Designing a minibinder against an Alistipes PepSY-like protein

The target is a PepSY-like domain-containing protein from Alistipes. Its site combines a largely hydrophobic N-terminal strand, the short helix after it, and an acidic patch on the folded domain.

Target sequence: MKKLLFILLSMMSVSAALRAGNEIRTTDPQKLPATAREFIATHFPDTRIALIKIDREGGRTDSYDVLLENGSDLEFDRRGQWTEIDAERTTVPQSIIPLRIADYLKRNYPDRPVVKIDRDRRGYGIELSDGTDLEFNVRGDFLRIDY

Starting binder, 94 residues: NKYKKILRALKKEFREEFKKPHETEEELIEYMEELFEKILPKAREYRKEYGLTEPWVFQMYVFYEDENGEKRVANFYTAEGLTEEQLEEFERQQ

Folding the sequences together gives this model.
């Protein structure tokens, strides 16, 4: 054995597991929205797509999970906008982190790289390398530590 | 989605175990089988916490390169609460 590449966890109800087309696995980048492909090319130029998991619900695409060869696990919504970046064995590229959040982290948590960032319509979640979870609003203002 | 929340919690809890290097395919497979057995009771605890009672499937796919550089996948799974017919269909899809 030369090396471990990555690990994928999957959990679902039996009815979801048995429906044809509810979860599609592919290595073809053309199955991703163009916005997601462009995001990956921009922010992860030194790695390659290892697997794409397409989650469907009611015959419609719900989300995309993209596993990269460097171990990063990326989630995109149905329109190809990223919702979660989990670096797993590396760190989240600085280019993904909003500037106001990056400035806050530099001042208050120096030397603790970001290992996960997620976002939704309410704001951003940040996980630091020591396991600390931080929440920010959509503008990038600090809200709280999530204990 | 409650299942996604559980998966995120499990990934965080076992992050260091997932990073461990291995010298041989046999060591990797044996380690990952044992790891799955450790993760599984935690997954059941989370299901109970979230009130999830339906039949369910939990899978861990391990992607690796063997000594010849060939890409391989090992699948460790449990399927609980299934009828015989459902289990047969699920296993056929694997």
């Amino acid at each position: 054995m030369k090396k471990l590449l990555f690990i994928l966890l999957s959990m679902m109800s039996v009815s979801a597991a048995l429906r044809a087309g509810n979860e599609i696995r592919t290595t073809d980048p053309q199955k991703l929205p163009a916005t997601a492909r462009e995001f990956i090319a921009t922010h992860f130029p030194d790695t390659r797509i290892a697997l794409i998991k397409i989650d469907r619900e009611g015959g419609r695409t719900d989300s995309y999970d993209v596993l990269l060869e460097n171990g990063s696990d990326l989630e995109f919504d149905r329109r190809g906008q990223w919702t979660e970046i989990d670096a797993e064995r590396t760190t989240v590229p600085q280019s993904i982190i909003p500037l106001r959040i990056a400035d806050y982290l530099k001042r208050n948590y120096p030397d603790r790289p970001v290992v996960k960032i997620d976002r939704d319509r309410r704001g951003y979640g940040i996980e630091l390398s020591d396991g600390t979870d931080l929440e920010f609003n959509v503008r990038g203002d600090f809200l709280r530590i999530d204990y | 989605n409650k299942y996604k929340k559980i998966l995120r919690a499990l990934k965080k809890e076992f992050r260091e175990e997932f990073k461990k290097p291995h010298e041989t395919e046999e060591e990797l497979i044996e380690y990952m089988e044992e790891l799955f057995e450790k993760i599984l009771p935690k997954a059941r605890e989370y299901r109970k916490e979230y009130g999830l009672t339906e039949p369910w499937v939990f899978q861990m796919y391990v992607f690796y390169e063997d000594e010849n550089g060939e890409k391989r996948v090992a699948n460790f799974y449990t399927a609980e609460g299934l009828t015989e017919e459902q289990l047969e269909e699920f296993e056929r899809q694997q």

All structures and outcomes here are predicted by a model, and none is measured.

At the start, the binder's first strand pairs with the target's N-terminal strand through backbone hydrogen bonds. Its first helix lays hydrophobic side chains on that target strand and points basic ones at the acidic patch, while its third helix meets the target's short helix. Each variant is built on the best design so far, the baseline, and compared with it. All swaps are in the binder.

After Lys19Glu/Tyr61Lys, the binder is predicted to lose affinity. In the baseline, helical Lys19 rests against target Arg89, while strand residue Tyr61 touches target Leu8 and hydrogen-bonds to target Arg25. The variant has no reliable pose, so repulsion between the new lysine and that Arg25 is only a possibility.

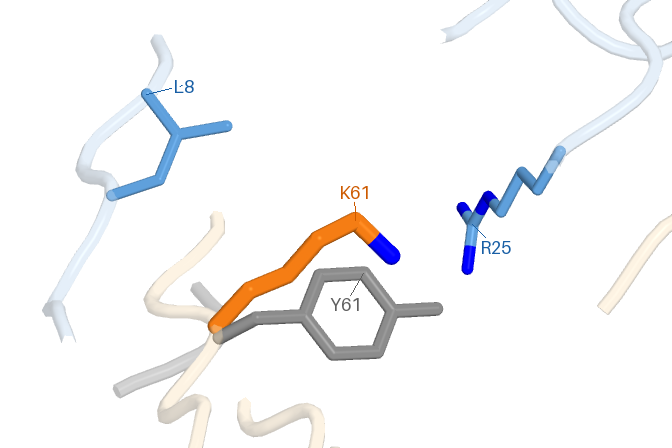
Tyr61Lys beside target Leu8 and Arg25, with the old side chain gray, the new one orange and target residues blue. In every panel, a dashed line is a polar contact in that particular model; the text counts only contacts that most of the models share.

Predicted binding after Lys12Arg/Arg15Glu is reduced. On the first helix, Lys12 forms a salt bridge with target Asp133, and Arg15 with target Asp86 and Glu127. The variant cannot be placed confidently, but putting an acid among acids is the likelier culprit.

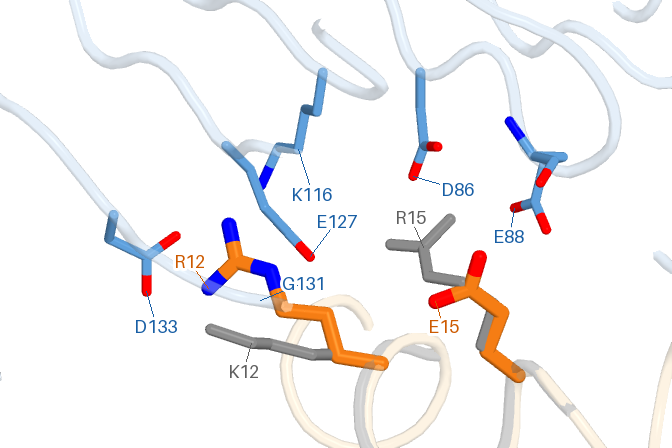
Lys12Arg/Arg15Glu laid onto the earlier pose, near target Asp86, Glu127 and Asp133.

Per the model, binding after Leu7Val/Arg15Tyr/Phe18Leu moves downward. The smaller Val7 and Leu18 lose target Met11 and Leu9 respectively, and Tyr15 trades salt bridges for contact with target Arg89. Binder Lys4, Arg8 and Lys11 also lose bridges, suggesting that the whole first helix sits less snugly.

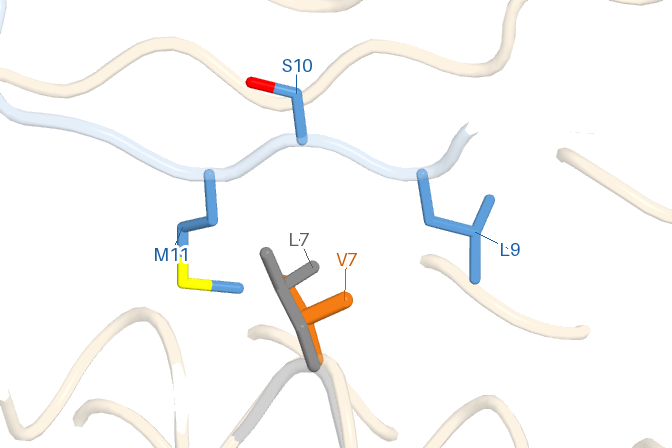
Leu7Val by target Leu9, Ser10 and Met11, with the old binder laid onto the new pose.

The model suggests that Trp56Tyr/Tyr61Lys leaves affinity lower than before. Binder Trp56, on the pairing strand, covers target Met11. A smaller ring may cover it less well, and lysine again replaces a partner of target Arg25, but no dependable pose confirms either cost.

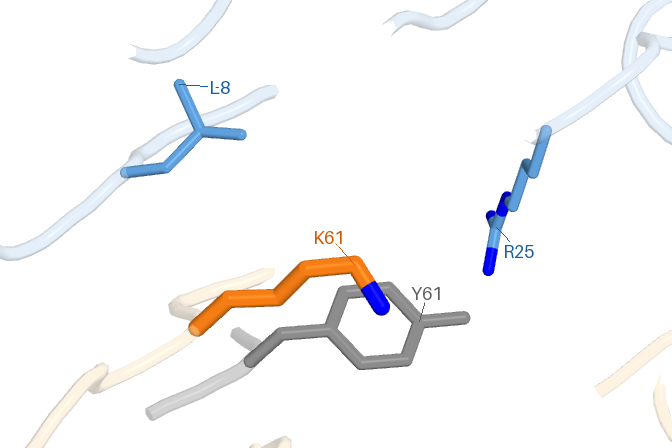
Tyr61Lys with target Leu8 and Arg25.

Met60Phe/Tyr61Lys on the binder sends computed binding down. Strand residue Met60 fits against target Ile7 and Leu9, where a rigid ring might fit poorly. The new pose is uncertain, however, and the recurring Lys61 could account for the loss alone.

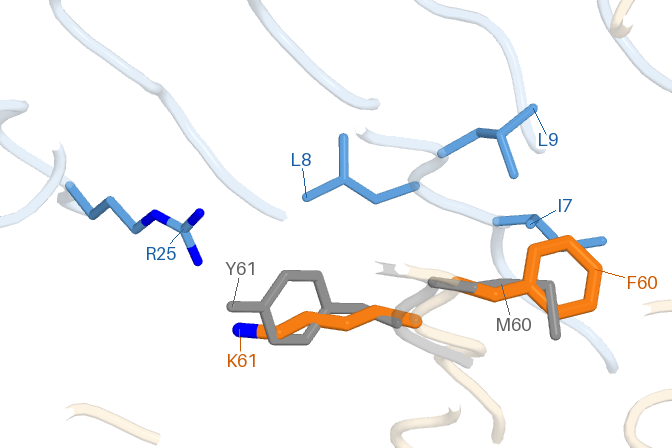
Met60Phe/Tyr61Lys beside target Ile7, Leu8, Leu9 and Arg25.

After Tyr3Glu/Leu7Glu/Tyr61His, the binder is expected to lose affinity. Binder Tyr3 and Leu7 together cover target Leu9 through Met12, a greasy stretch where burying carboxylates should be costly. His61 also alters the side chain facing target Arg25. No trustworthy pose emerges.

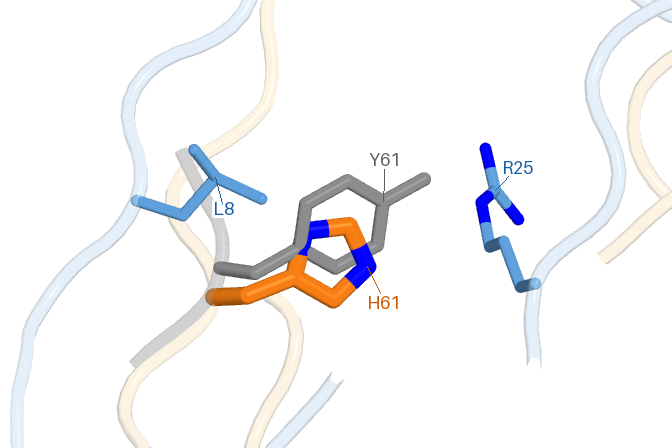
Tyr61His next to target Leu8 and Arg25.

Modelled binding after Glu89Phe/Phe90Glu is weaker. In the baseline's third helix, Glu89 touches target Leu18 and Phe90 touches target Ala17. Exchanging ring and charge may spoil that nonpolar fit, though the variant's placement is unresolved.

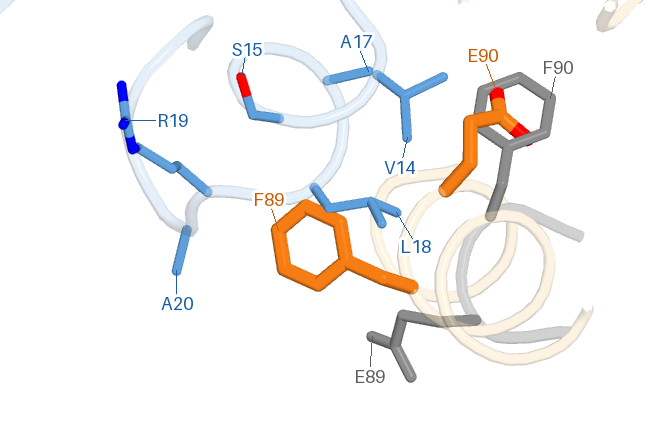
Glu89Phe/Phe90Glu laid onto the earlier pose, near target Val14, Ala17 and Leu18.

Per the model, binding after Arg15Ser/Gln93Arg falls. Serine cannot replace the binder's salt bridges to target Asp86 and Glu127, whereas Gln93, on the third helix, only grazes target Ala17 and Leu18. Without a reliable pose, position 15 is merely the stronger suspect.

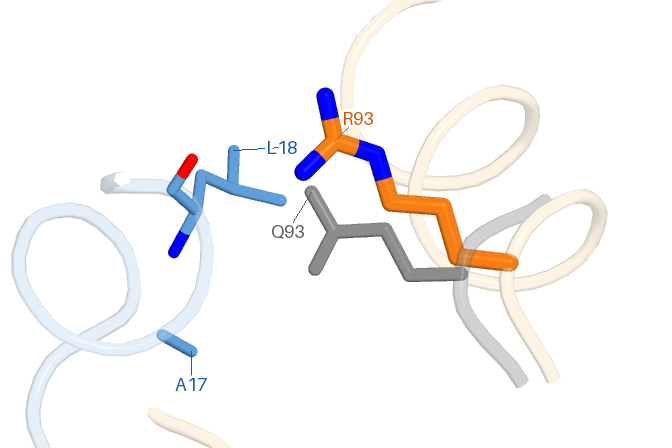
Gln93Arg laid onto the earlier pose, beside target Ala17 and Leu18.

The model suggests that Leu28Thr/Val57Phe leaves affinity about where it was. Binder Phe57 keeps the backbone hydrogen bond to target Met12 and adds packing against it. Position 28, in the second helix, goes from brushing target Leu4 to touching target Met1. The added contacts bring no clear benefit, and the starting design remains the baseline.

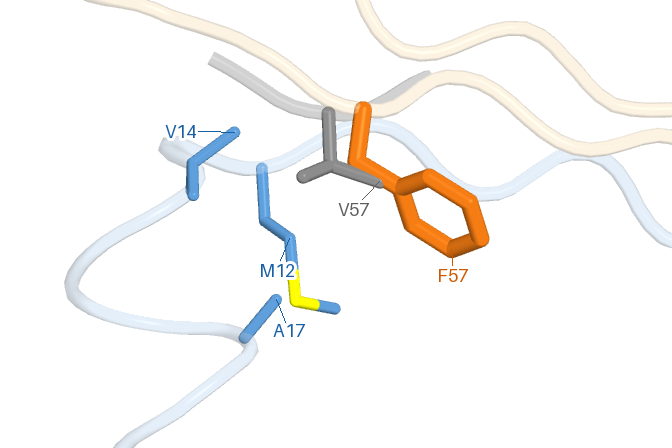
Val57Phe with target Met12, Val14 and Ala17.

Phe18Arg/Tyr61Asn on the binder sends predicted binding sharply up. Arg18, on the first helix, gives up target Leu9 but keeps target Ile7 and gains a salt bridge to target Glu88. Arginine plausibly suits this border between greasy and acidic surfaces. Binder Asn61 keeps the backbone bond to target Leu8 while releasing target Arg25. Neither swap is isolated, and both enter the baseline.

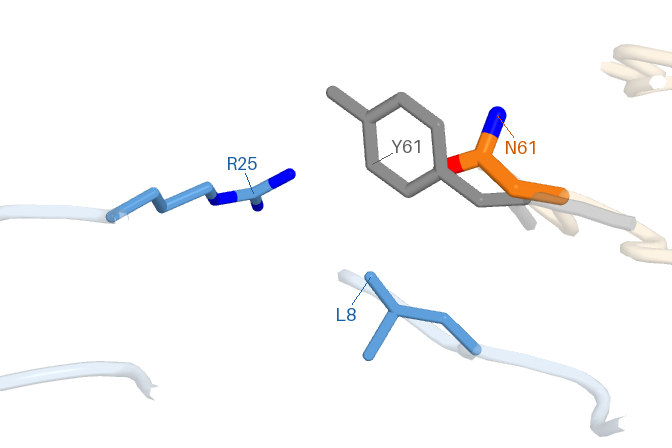
Tyr61Asn beside target Leu8 and Arg25.

After Arg15Pro/His22Val/Asn61Lys, the binder shows a large predicted loss in affinity. Proline removes the charge that pairs with target Asp86 and Glu127 and may kink the helix. Binder His22, in a loop, has no stable contact, and Lys61 could again repel target Arg25. The model finds no firm pose.

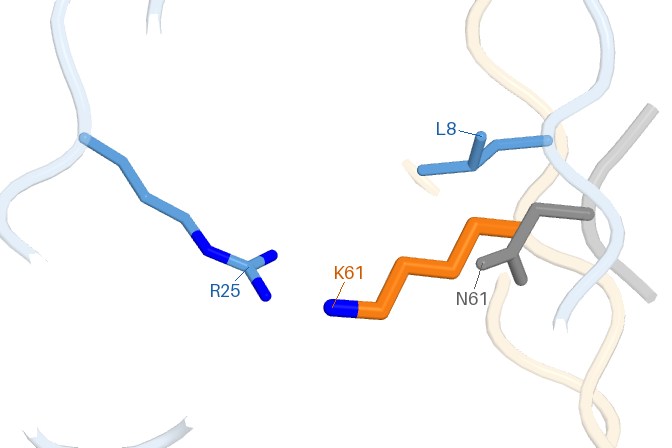
Asn61Lys near target Leu8 and Arg25.

Predicted binding after Lys5Gln/Lys71Arg is improved, and both swaps join the baseline. Binder position 5 has no lasting contact either way. Arg71, on the second strand, behaves like the lysine, touching target Leu5 and bridging to target Glu69 near the like-charged target Arg48. Binder Arg15 gains a hydrogen bond to the backbone of target Glu88, but contacts at the swapped positions do not explain the gain.

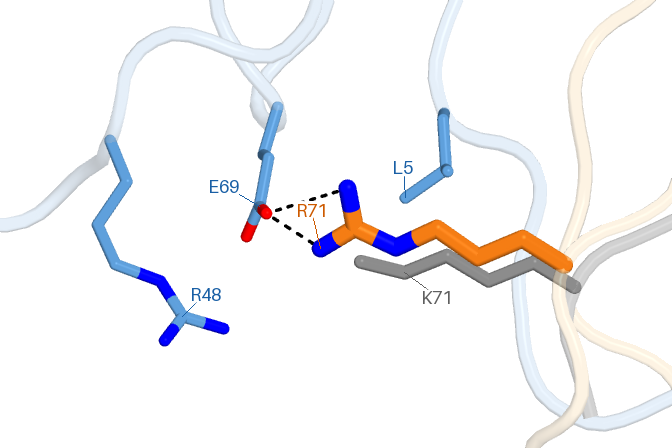
Lys71Arg among target Leu5, Arg48 and Glu69.

Per the model, binding after Tyr3Ile/Arg15Met/Arg71Ala drops steeply. The swaps remove the ring lying on target Met11 and Met12 and the charges paired with target Asp86, Glu127 and Glu69. No convincing pose remains, perhaps because several anchors go at once.

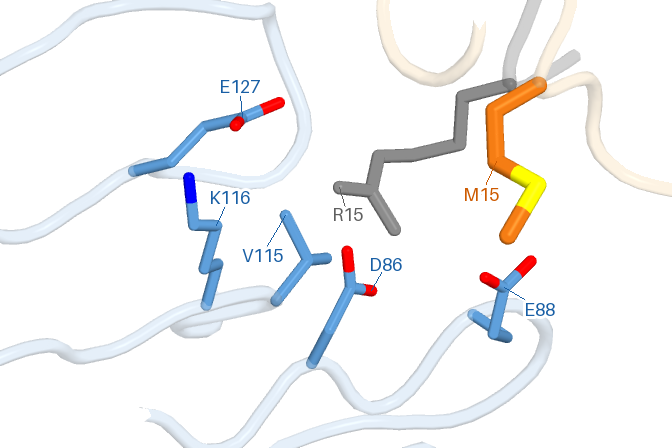
Arg15Met laid onto the earlier pose, near target Asp86, Glu88 and Glu127.

The model suggests that Leu7Ile/Ala9Leu/Gly69Asp leaves affinity higher than before, and all three swaps are carried forward. Binder Ile7 covers target Leu9, Ser10 and Met11 as leucine does. Binder position 9 still lacks a stable contact, and position 69, on the second strand, still only skims target Lys2. These unchanged contacts leave the improvement unexplained.

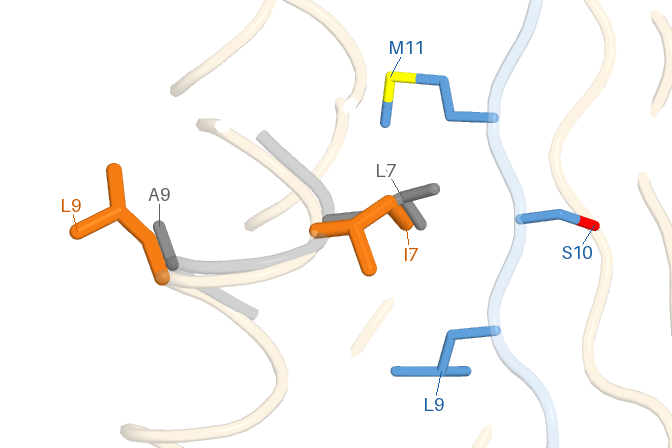
Leu7Ile/Ala9Leu with target Leu9, Ser10 and Met11.

Met60Lys/Tyr64Ser/Phe90Arg on the binder sends computed binding far down. The pose shifts, and Lys60 leaves target Ile7 and Leu9 for target Met12. Binder Ser64 loses a faint touch on the target's N-terminus, and Arg90 hydrogen-bonds to the backbone of target Ala17 instead of packing there. Polar side chains appear to be poor partners for these hydrophobic surfaces.

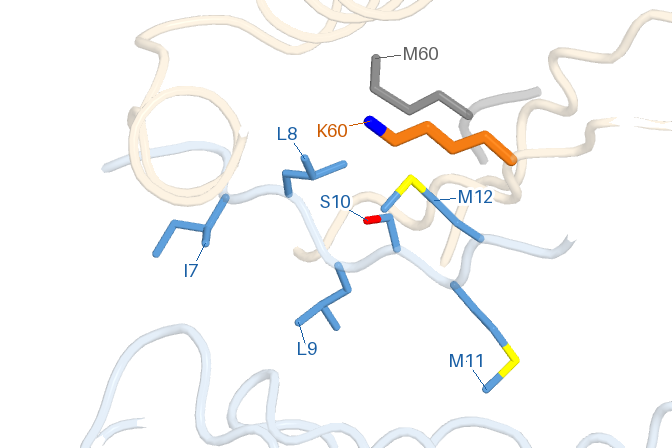
Met60Lys along target Ile7 through Met12.

After Arg15Ile/Phe58Ile, the binder is expected to lose much affinity. Ile15 touches target Ile7 in place of the acidic patch, and binder Arg8 and Lys11 lose salt bridges too. Strand residue Ile58 keeps target Met11 and adds target Leu9, but extra packing apparently cannot replace the charge pairs.

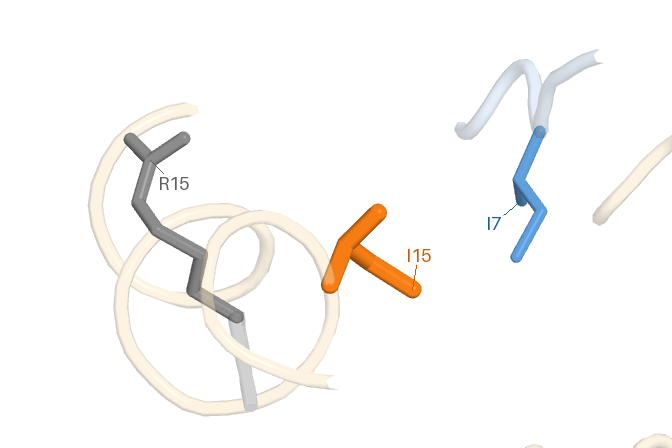
Arg15Ile by target Ile7, with the old binder laid onto the new pose.

Modelled binding after Lys12Glu/Arg18Phe is greatly reduced. Binder Glu12 loses the lysine's hold on target Glu127, Gly131 and Asp133. Phe18 regains target Leu9 but forfeits the bridge to target Glu88. Binder Lys4 and Arg8 also lose their bridges, consistent with a less positive helix disengaging from the acids.

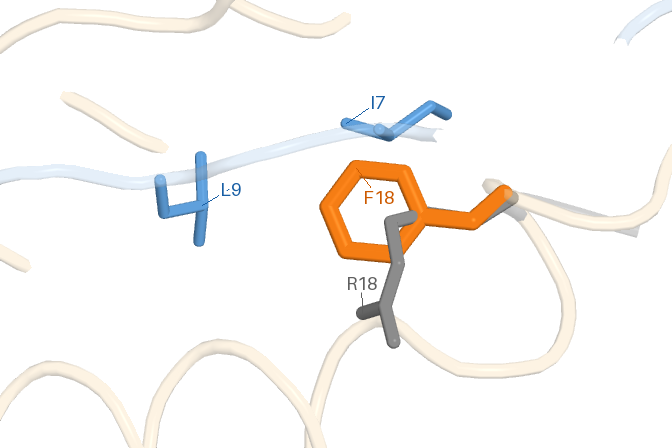
Arg18Phe by target Ile7 and Leu9, with the old binder laid onto the new pose.

Per the model, binding after Ile7Thr/Arg15His moves far downward. The smaller, polar Thr7 retains only target Leu9, while His15, shorter than arginine and mostly neutral, holds no steady contact. Binder Lys11 loses its bridges to target Asp86 and Glu88, so both packing and charge pairing seem to suffer.

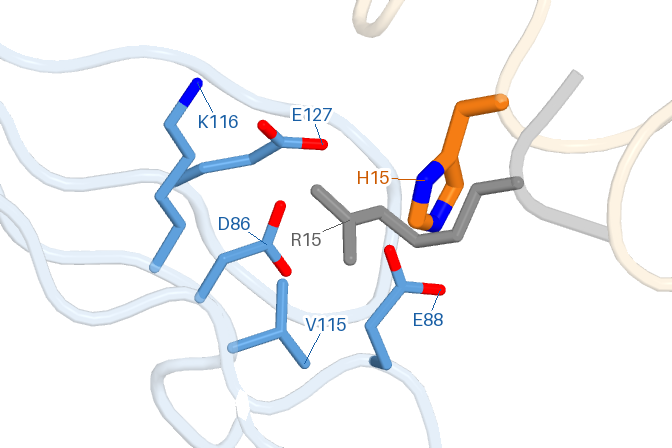
Arg15His near target Asp86, Glu88, Val115 and Glu127.

The best design carries Lys5Gln/Leu7Ile/Ala9Leu/Phe18Arg/Tyr61Asn/Gly69Asp/Lys71Arg. It is predicted to bind far better than the start, with a confidently modelled interface.

Final sequence: NKYKQIIRLLKKEFREERKKPHETEEELIEYMEELFEKILPKAREYRKEYGLTEPWVFQMNVFYEDENDERRVANFYTAEGLTEEQLEEFERQQ

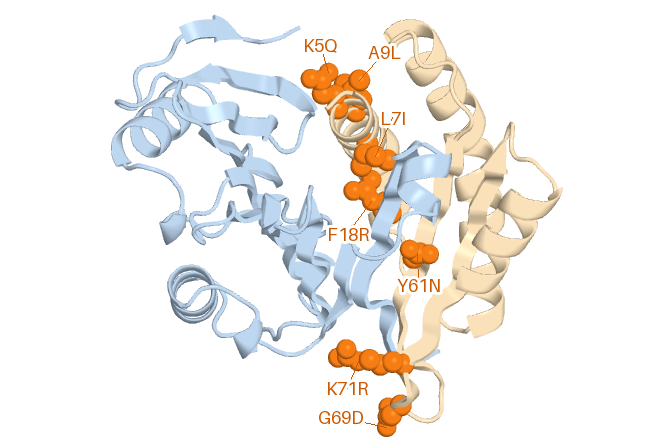
The final complex, with the target pale blue, the binder pale orange and side chains that differ from the start as orange spheres.

The predictions favor a binder strand, roughly positions 55 to 65, that pairs with the target's N-terminal backbone. Around it they favor nonpolar cover: binder Tyr3, Ile7, Trp56 and Phe58 over target Met11, Met60 against target Ile7 and Leu9, Phe63 on target Phe6, and Phe90 on target Ala17. Asparagine suffices at binder position 61, and arginine serves at 71, opposite target Glu69.

They also favor long, positive side chains facing the acidic patch, at binder Lys4, Arg8, Lys11, Lys12, Arg15 and Arg18. Every variant that replaces Arg15 fares worse, as does every one with Lys61, although these swaps always come with others. The predictions therefore argue against both changes, against acids on the first helix's binding face, and against small or charged replacements in the hydrophobic cover.